# A nanobody against a Spirochaeta lutea solute-binding protein

Target, a family 3 solute-binding protein from Spirochaeta lutea: MMAGSLIMSACSDSETRALDLPVEELIVTRGRFGVIQPHYARIHEEADSSSRVVDLVRRGGVVELIEAAPFETLERGSVDYWYSVAYSIVLPNGSPQSREGWIFGQDLVLFTTRARAQNASAQLGDGVYGHE

Starting nanobody: QVQLQESGGGLVQAGGSLRLSCAVSGSITSIPAMDWYRQAPGKQRELVASLFIDGIRDYADSVKGRFTITRDNAKNTVYLQMNSLKPEDTAVYYCHALFLPKSERQEMEDYWGQGTQVTVSS

Computed backbone of the complex, before any changes:
Amino acid sequence: MMAGSLIMSACSDSETRALDLPVEELIVTRGRFGVIQPHYARIHEEADSSSRVVDLVRRGGVVELIEAAPFETLERGSVDYWYSVAYSIVLPNGSPQSREGWIFGQDLVLFTTRARAQNASAQLGDGVYGHE
Amino acid sequence: QVQLQESGGGLVQAGGSLRLSCAVSGSITSIPAMDWYRQAPGKQRELVASLFIDGIRDYADSVKGRFTITRDNAKNTVYLQMNSLKPEDTAVYYCHALFLPKSERQEMEDYWGQGTQVTVSS
Repeated sequence: MMAGSLIMSACSDSETRALDLPVEELIVTRGRFGVIQPHYARIHEEADSSSRVVDLVRRGGVVELIEAAPFETLERGSVDYWYSVAYSIVLPNGSPQSREGWIFGQDLVLFTTRARAQNASAQLGDGVYGHE
Repeated sequence: QVQLQESGGGLVQAGGSLRLSCAVSGSITSIPAMDWYRQAPGKQRELVASLFIDGIRDYADSVKGRFTITRDNAKNTVYLQMNSLKPEDTAVYYCHALFLPKSERQEMEDYWGQGTQVTVSS
């Protein structure tokens, strides 16, 4: 995978910064946890808005990022990545179930730790009237 | 299984109005989301409007203020009222539903209508 080299070479205006980033900071820059921003977001089977919708998740949901698609996509007027994420649902029998699927980055704000994502999630509930 | 049947497309002059209908087999109130998409020739299919089970509505920026999604639960029908139509609204419009079957697995299923053509002449 040469995504790192493309990002570093494609950023020739800022190539010095890209060359200075350690590998773990590249991962930290992307974030490992996301918080769902819109009232509802769609989870897709593939990194493609025309693919099957497998779940509907709510604002404030915390997801764990597994990977980013290796390409940017234009969706709803925004250029962003698709992310494969892990999330949990609760089945009718009360059992938790982990699932995976793709979500467009516009629907997420990313955080480096679960604790920060959980704090941000709690604040979304308090600030709903000031946002969409 | 869920079936979606669109109607109401046609040819209309710019500035005019159309109302699209999507008849849904089964109870519409148990469907987490109903959507309208459109696809113009040579373009990607785009989400136009959504109506969620709790009544929240969402619209693409290009249609805000002109299009309204509504539902009639008694008729199991979802509508897209399109006002102030522009030639760039020309597309095939698709009804789409997210359905959560009564099941221990809690797996959503999505369903599409066949599409209805809307053509806006200048």

The site was mostly β-strand. Binder Asp35 formed a salt bridge with the target's Arg42, and Ser50 hydrogen-bonded to it. The rest of CDR2 met target His39, Tyr40 and Leu56, while CDR3 reached from target Arg52 and Leu56 to Leu91, Pro92 and Arg99. Numbering is sequential along each chain, not by an antibody scheme. All structures and binding outcomes here were predicted by a model, and none was measured experimentally.

## Contacts with target Leu56 and Leu91

The first swap, Pro32Glu in CDR1, replaced a proline that grazed the target's Leu56. It was predicted to stabilize the complex, and the variant became the working design. Glutamate touched Leu56 just as lightly, so the contacts did not explain the gain.

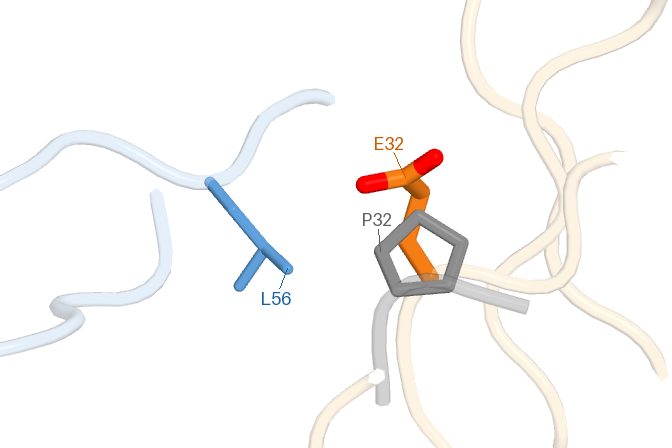
Pro32Glu near target Leu56, with the old side chain gray, the new one orange and target residues blue. Only one of the repeated predictions is pictured each time, with dashes for its possible hydrogen bonds; some don't hold up in repeat predictions, and the text doesn't count them.

Gln106Leu changed a CDR3 residue that lay against target Leu91 and Pro92 and made a backbone hydrogen bond to Arg99. The modelled interaction was essentially unchanged, and Gln106 stayed. Leucine kept the same contacts, suggesting that the side-chain amide contributed little.

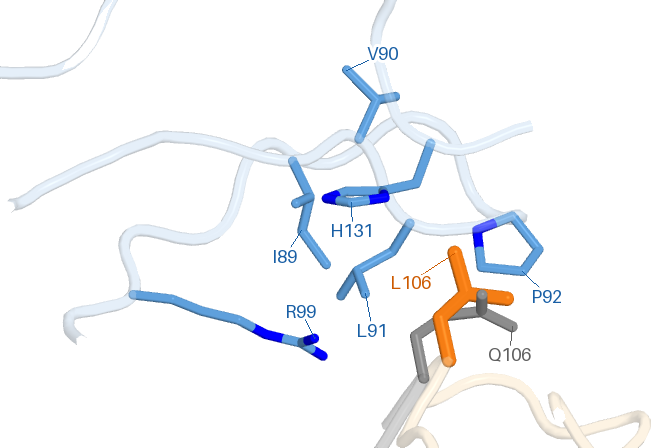
Gln106Leu with target Leu91, Pro92, Arg99 and their neighbors.

## The face toward target Tyr40, Arg42 and Leu56

Phe52Leu came with Leu98Ile. The phenylalanine had bridged target Tyr40 and Leu56, and the leucine target Val53 and Leu56. Together the swaps were expected to reduce affinity sharply and were dropped. Both replacements lost Leu56, so these conservative changes probably left a hydrophobic patch poorly covered.

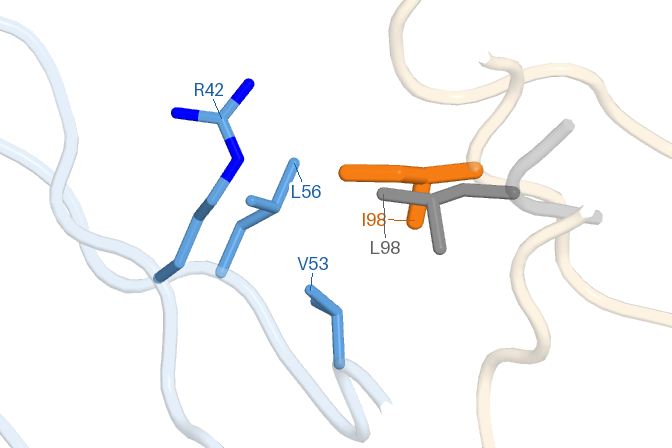
Leu98Ile with target Arg42, Val53 and Leu56.

Ser50Asp and Leu98Tyr altered the serine bonded to target Arg42 and the leucine resting on target Val53 and Leu56. The pair was predicted to destabilize the complex severely and was discarded. No reliable pose emerged. An acid beside arginine looks attractive, but either larger side chain may have crowded the interface.

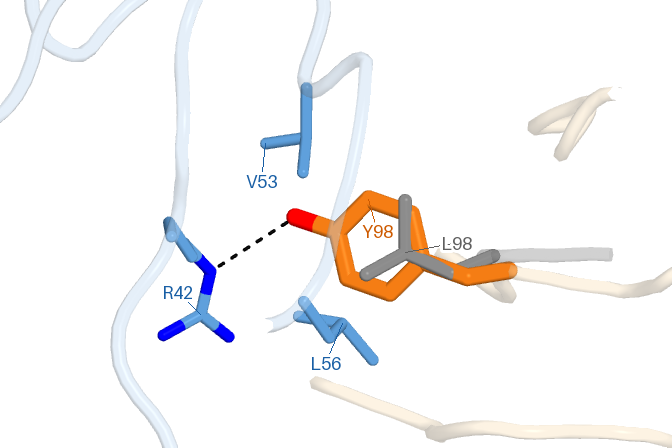
Leu98Tyr with target Arg42, Val53 and Leu56.

Ser50Trp alone replaced that same hydrogen-bonding partner of target Arg42. The modelled interaction became much weaker, so serine remained. The nanobody could not be placed confidently, plausibly because an indole did not fit where a small hydroxyl had served.

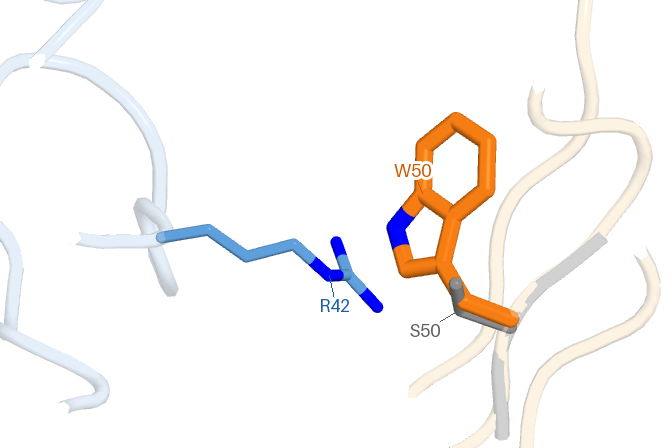
Ser50Trp beside target Arg42, with the variant laid onto the earlier pose.

Glu32Ala and Phe52Gly removed a glancing contact with target Leu56 and the ring spanning target Tyr40 and Leu56. This variant was predicted to diminish binding greatly and was set aside. Its pose was uncertain. Losing the ring was the likelier cause, although the swaps were not separated.

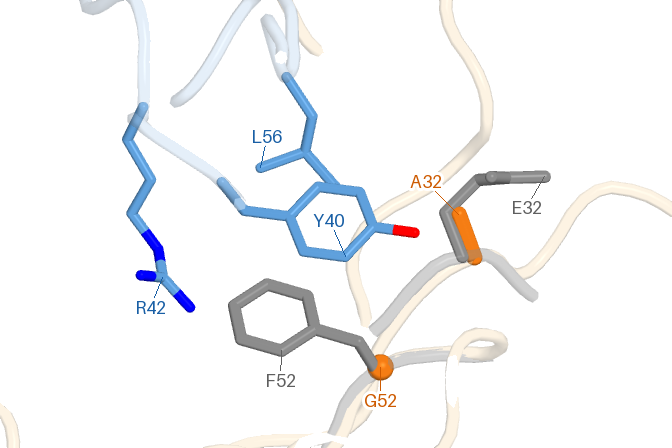
Phe52Gly and Glu32Ala with target Tyr40, Arg42 and Leu56, laid onto the earlier pose.

## CDR1 and CDR3 along the target's strands and loops

Next came Ala33Ile, Gln106Tyr and Asp110Glu, at residues that had respectively brushed target Leu56, lain on target Leu91 and Pro92, and leaned on target Arg52. Affinity was expected to fall, and none was kept. Ile33 packed on Leu56 and Tyr106 additionally reached target Ile89, but the pose shifted, Glu110 made only faint contact and binder Phe52 lost Leu56. The added bulk may have displaced better packing.

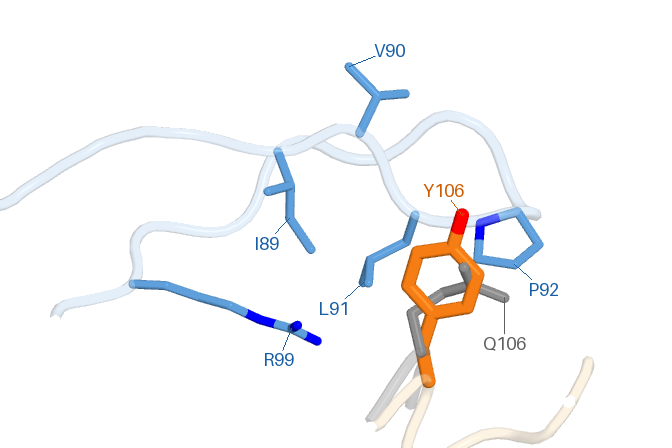
Gln106Tyr with target Ile89, Val90, Leu91, Pro92 and Arg99.

Glu104Ser shortened a residue that skimmed target Leu91 and Pro92. Predicted binding stayed about level, and the working design retained glutamate. Serine only brushed Leu91, consistent with a peripheral position.

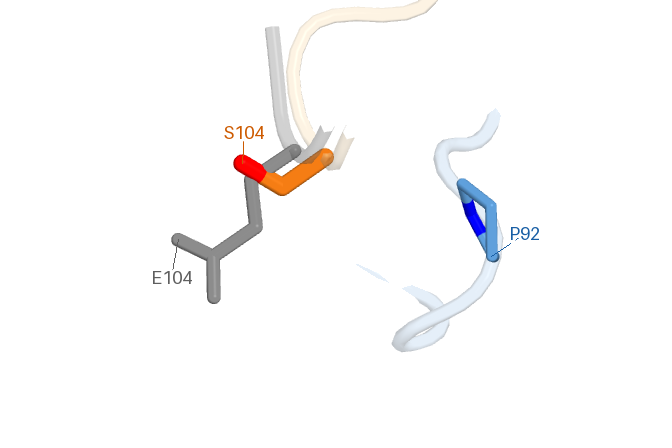
Glu104Ser near target Pro92.

Glu32Leu revisited the light contact with target Leu56. It was predicted to destabilize the complex strongly and was not adopted. Leucine did pack on Leu56, and new contacts appeared elsewhere, but binder Gln106 lost target Leu91, Pro92 and Arg99. Tighter packing in CDR1 apparently came at the cost of rearranging CDR3.

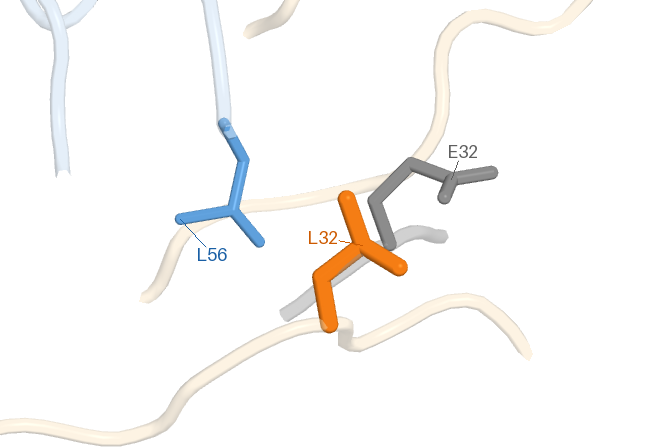
Glu32Leu beside target Leu56.

Gln106Gly removed the side chain lying on target Leu91 and Pro92, while Asp110Asn neutralized the one against target Arg52. The modelled interaction grew stronger, making this the working design. Gly106 kept the backbone bond to target Arg99, and Asn110 added packing and a hydrogen bond to the backbone of target Val53. Binder Glu104 settled on target Pro92, and Glu107 gained target Val54 and a salt bridge to Arg52. Glycine's flexibility, asparagine's donor group or both may have helped seat the loop.

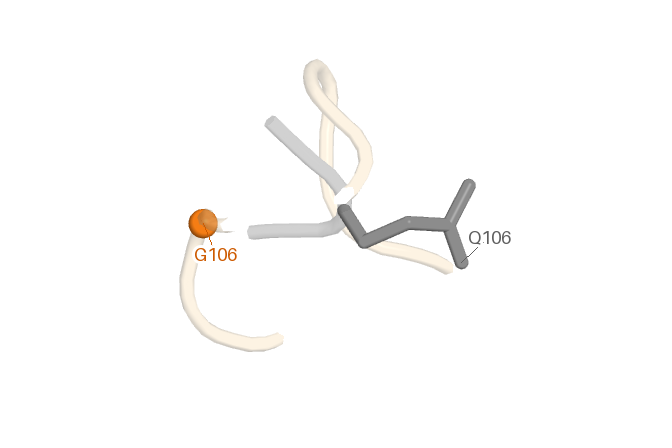
Gln106Gly, with the old binder laid onto the new pose and no target residue close enough to draw.

## The site from target His39 to Arg99

Glu32Phe, Ile56Val and Arg105Tyr changed residues that had respectively grazed target Leu56, packed on target His39 and Tyr40, and bonded through the backbone to target Arg99. The combination was predicted to diminish binding and was left behind. Yet those contacts survived, Phe32 packed on Tyr40 and Leu56, and Tyr105 reached target Leu91. The contacts offered no explanation, though losing Glu32 again accompanied a decline.

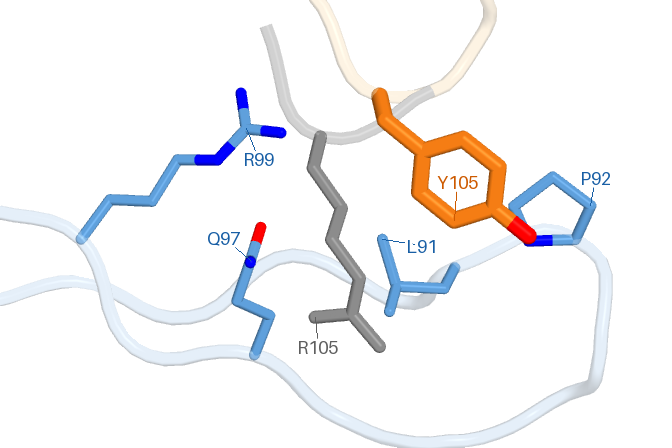
Arg105Tyr with target Leu91, Pro92, Gln97 and Arg99.

Ser50Pro and Phe52Leu replaced the hydroxyl bonded to target Arg42 and the ring across target Tyr40 and Leu56. A steep loss of affinity was expected, and the working design stood. Proline could not hydrogen-bond to Arg42 in the same way, and Leu52 again missed Leu56; either loss could have mattered.

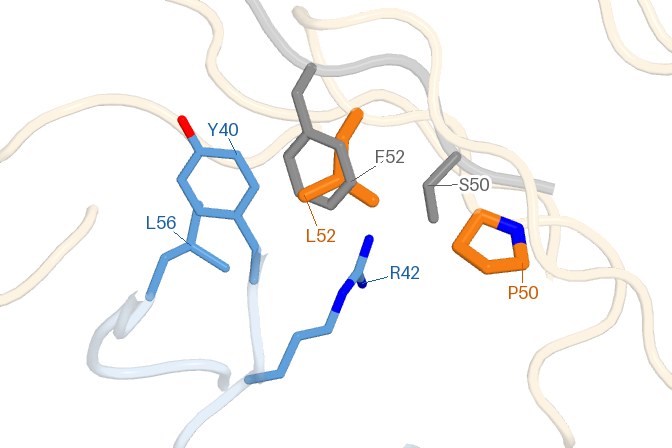
Phe52Leu and Ser50Pro with target Tyr40, Arg42 and Leu56.

Ile31Pro, Glu107Arg and Met108Leu were made together. Ile31 had no steady contact. Glu107 touched target Val54 and paired with Arg52, but lay near the like-charged Glu45. Met108 covered target Val54, Asp55 and Leu56, sharing a backbone hydrogen bond with Val54. The set was predicted to boost binding and became the working design.

Arg107 now formed a salt bridge with target Asp55 and hydrogen bonds to Tyr87 and the Glu100 backbone, despite the positive Arg99 nearby. Leu108 kept the backbone bond but lost Leu56, and Pro31 made no steady contact. The arginine's network was the probable benefit, though it was never isolated.

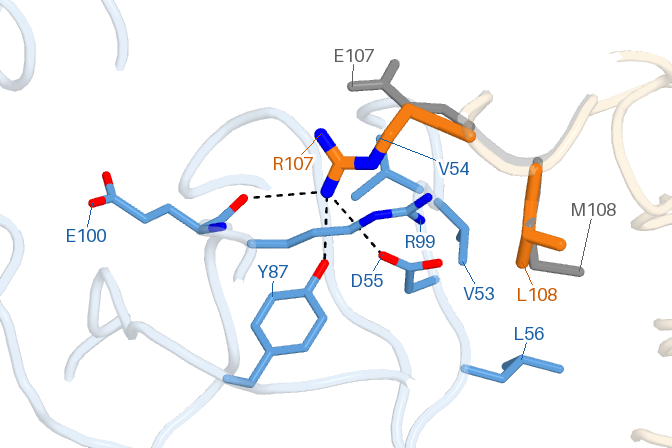
Met108Leu and Glu107Arg with target residues including Val54, Asp55, Tyr87, Arg99 and Glu100.

Ser50Arg, Glu104Ile and Arg107Leu changed the partners of target Arg42, Pro92 and Asp55, respectively. The modelled interaction weakened drastically, and the variant was discarded. With no trustworthy pose, repulsion between binder Arg50 and target Arg42 and loss of the Asp55 salt bridge were only plausible explanations.

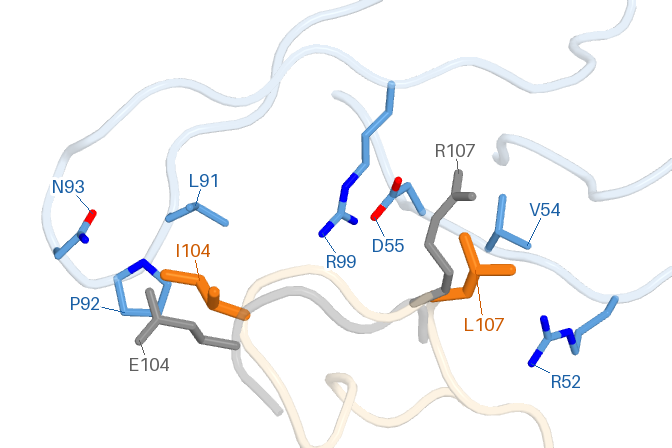
Arg107Leu and Glu104Ile with target residues including Asp55, Pro92 and Arg99, laid onto the earlier pose.

Ala33Thr, Asp35Leu and Glu104Lys altered a faint contact with target Leu56, the salt bridge to target Arg42 and the packing on target Pro92. They were predicted to destabilize the complex markedly and were not kept. All the new side chains made only slight contact, binder Leu98 lost Leu56, and Arg105 lost target Arg99. Depriving Arg42 of its counter-charge was a likely contributor.

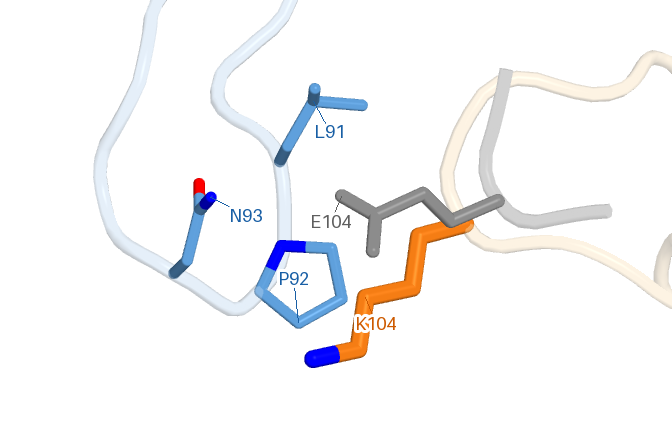
Glu104Lys with target Leu91, Pro92 and Asn93.

Arg107Ile and Leu108Ile replaced the arginine linking target Asp55, Tyr87 and Glu100 and the leucine backbone-bonded to target Val54. The pair was expected to reduce affinity and was dropped. Ile107 made only passing contact. Ile108 packed on target Val53, Val54 and Leu56 without the backbone bond, and binder Arg105 and Gly106 lost their bonds to target Arg99. Hydrophobic packing apparently could not replace that polar network.

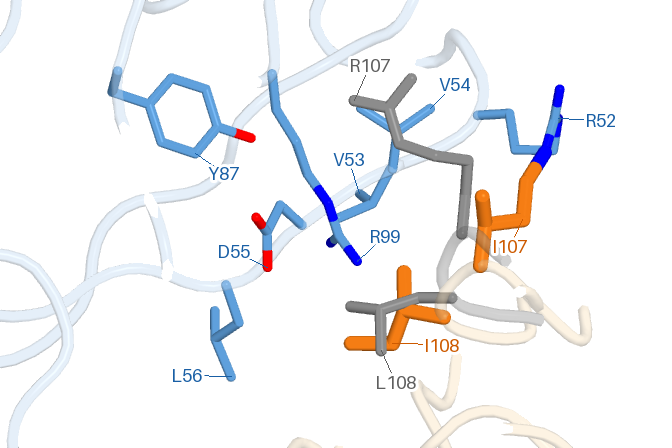
Leu108Ile and Arg107Ile with target residues including Val54, Asp55, Tyr87 and Arg99.

## What the target wants from a binder

The best design carried Ile31Pro, Pro32Glu, Gln106Gly, Glu107Arg, Met108Leu and Asp110Asn. It had a confidently modelled interface and was predicted to bind far more strongly than the start.

Final nanobody: QVQLQESGGGLVQAGGSLRLSCAVSGSITSPEAMDWYRQAPGKQRELVASLFIDGIRDYADSVKGRFTITRDNAKNTVYLQMNSLKPEDTAVYYCHALFLPKSERGRLENYWGQGTQVTVSS

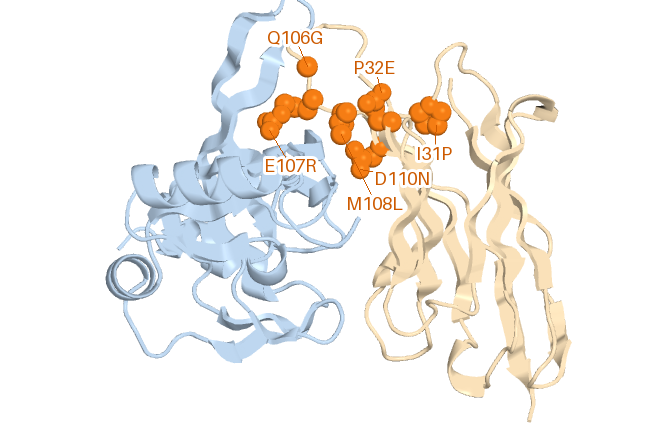
The final complex, with the target pale blue, the binder pale orange and changed side chains as orange spheres.

The predictions favored acidic Asp35 and small, polar Ser50 facing the target's Arg42, with aromatic Phe52 and aliphatic Leu98 covering its Tyr40, Val53 and Leu56. In CDR3 they favored Arg107 reaching target Asp55, Tyr87 and Glu100, Asn110 bonding to target Val53, and backbone bonds from binder positions 105, 106 and 108 to target Arg99 and Val54. Position 106 needed no side chain, and glutamate did best at 32.

They argued against bulk at binder position 50, hydrophobic replacements at 32, 35 and 107, and smaller side chains at 52, though only Ser50Trp and Glu32Leu tested these warnings singly.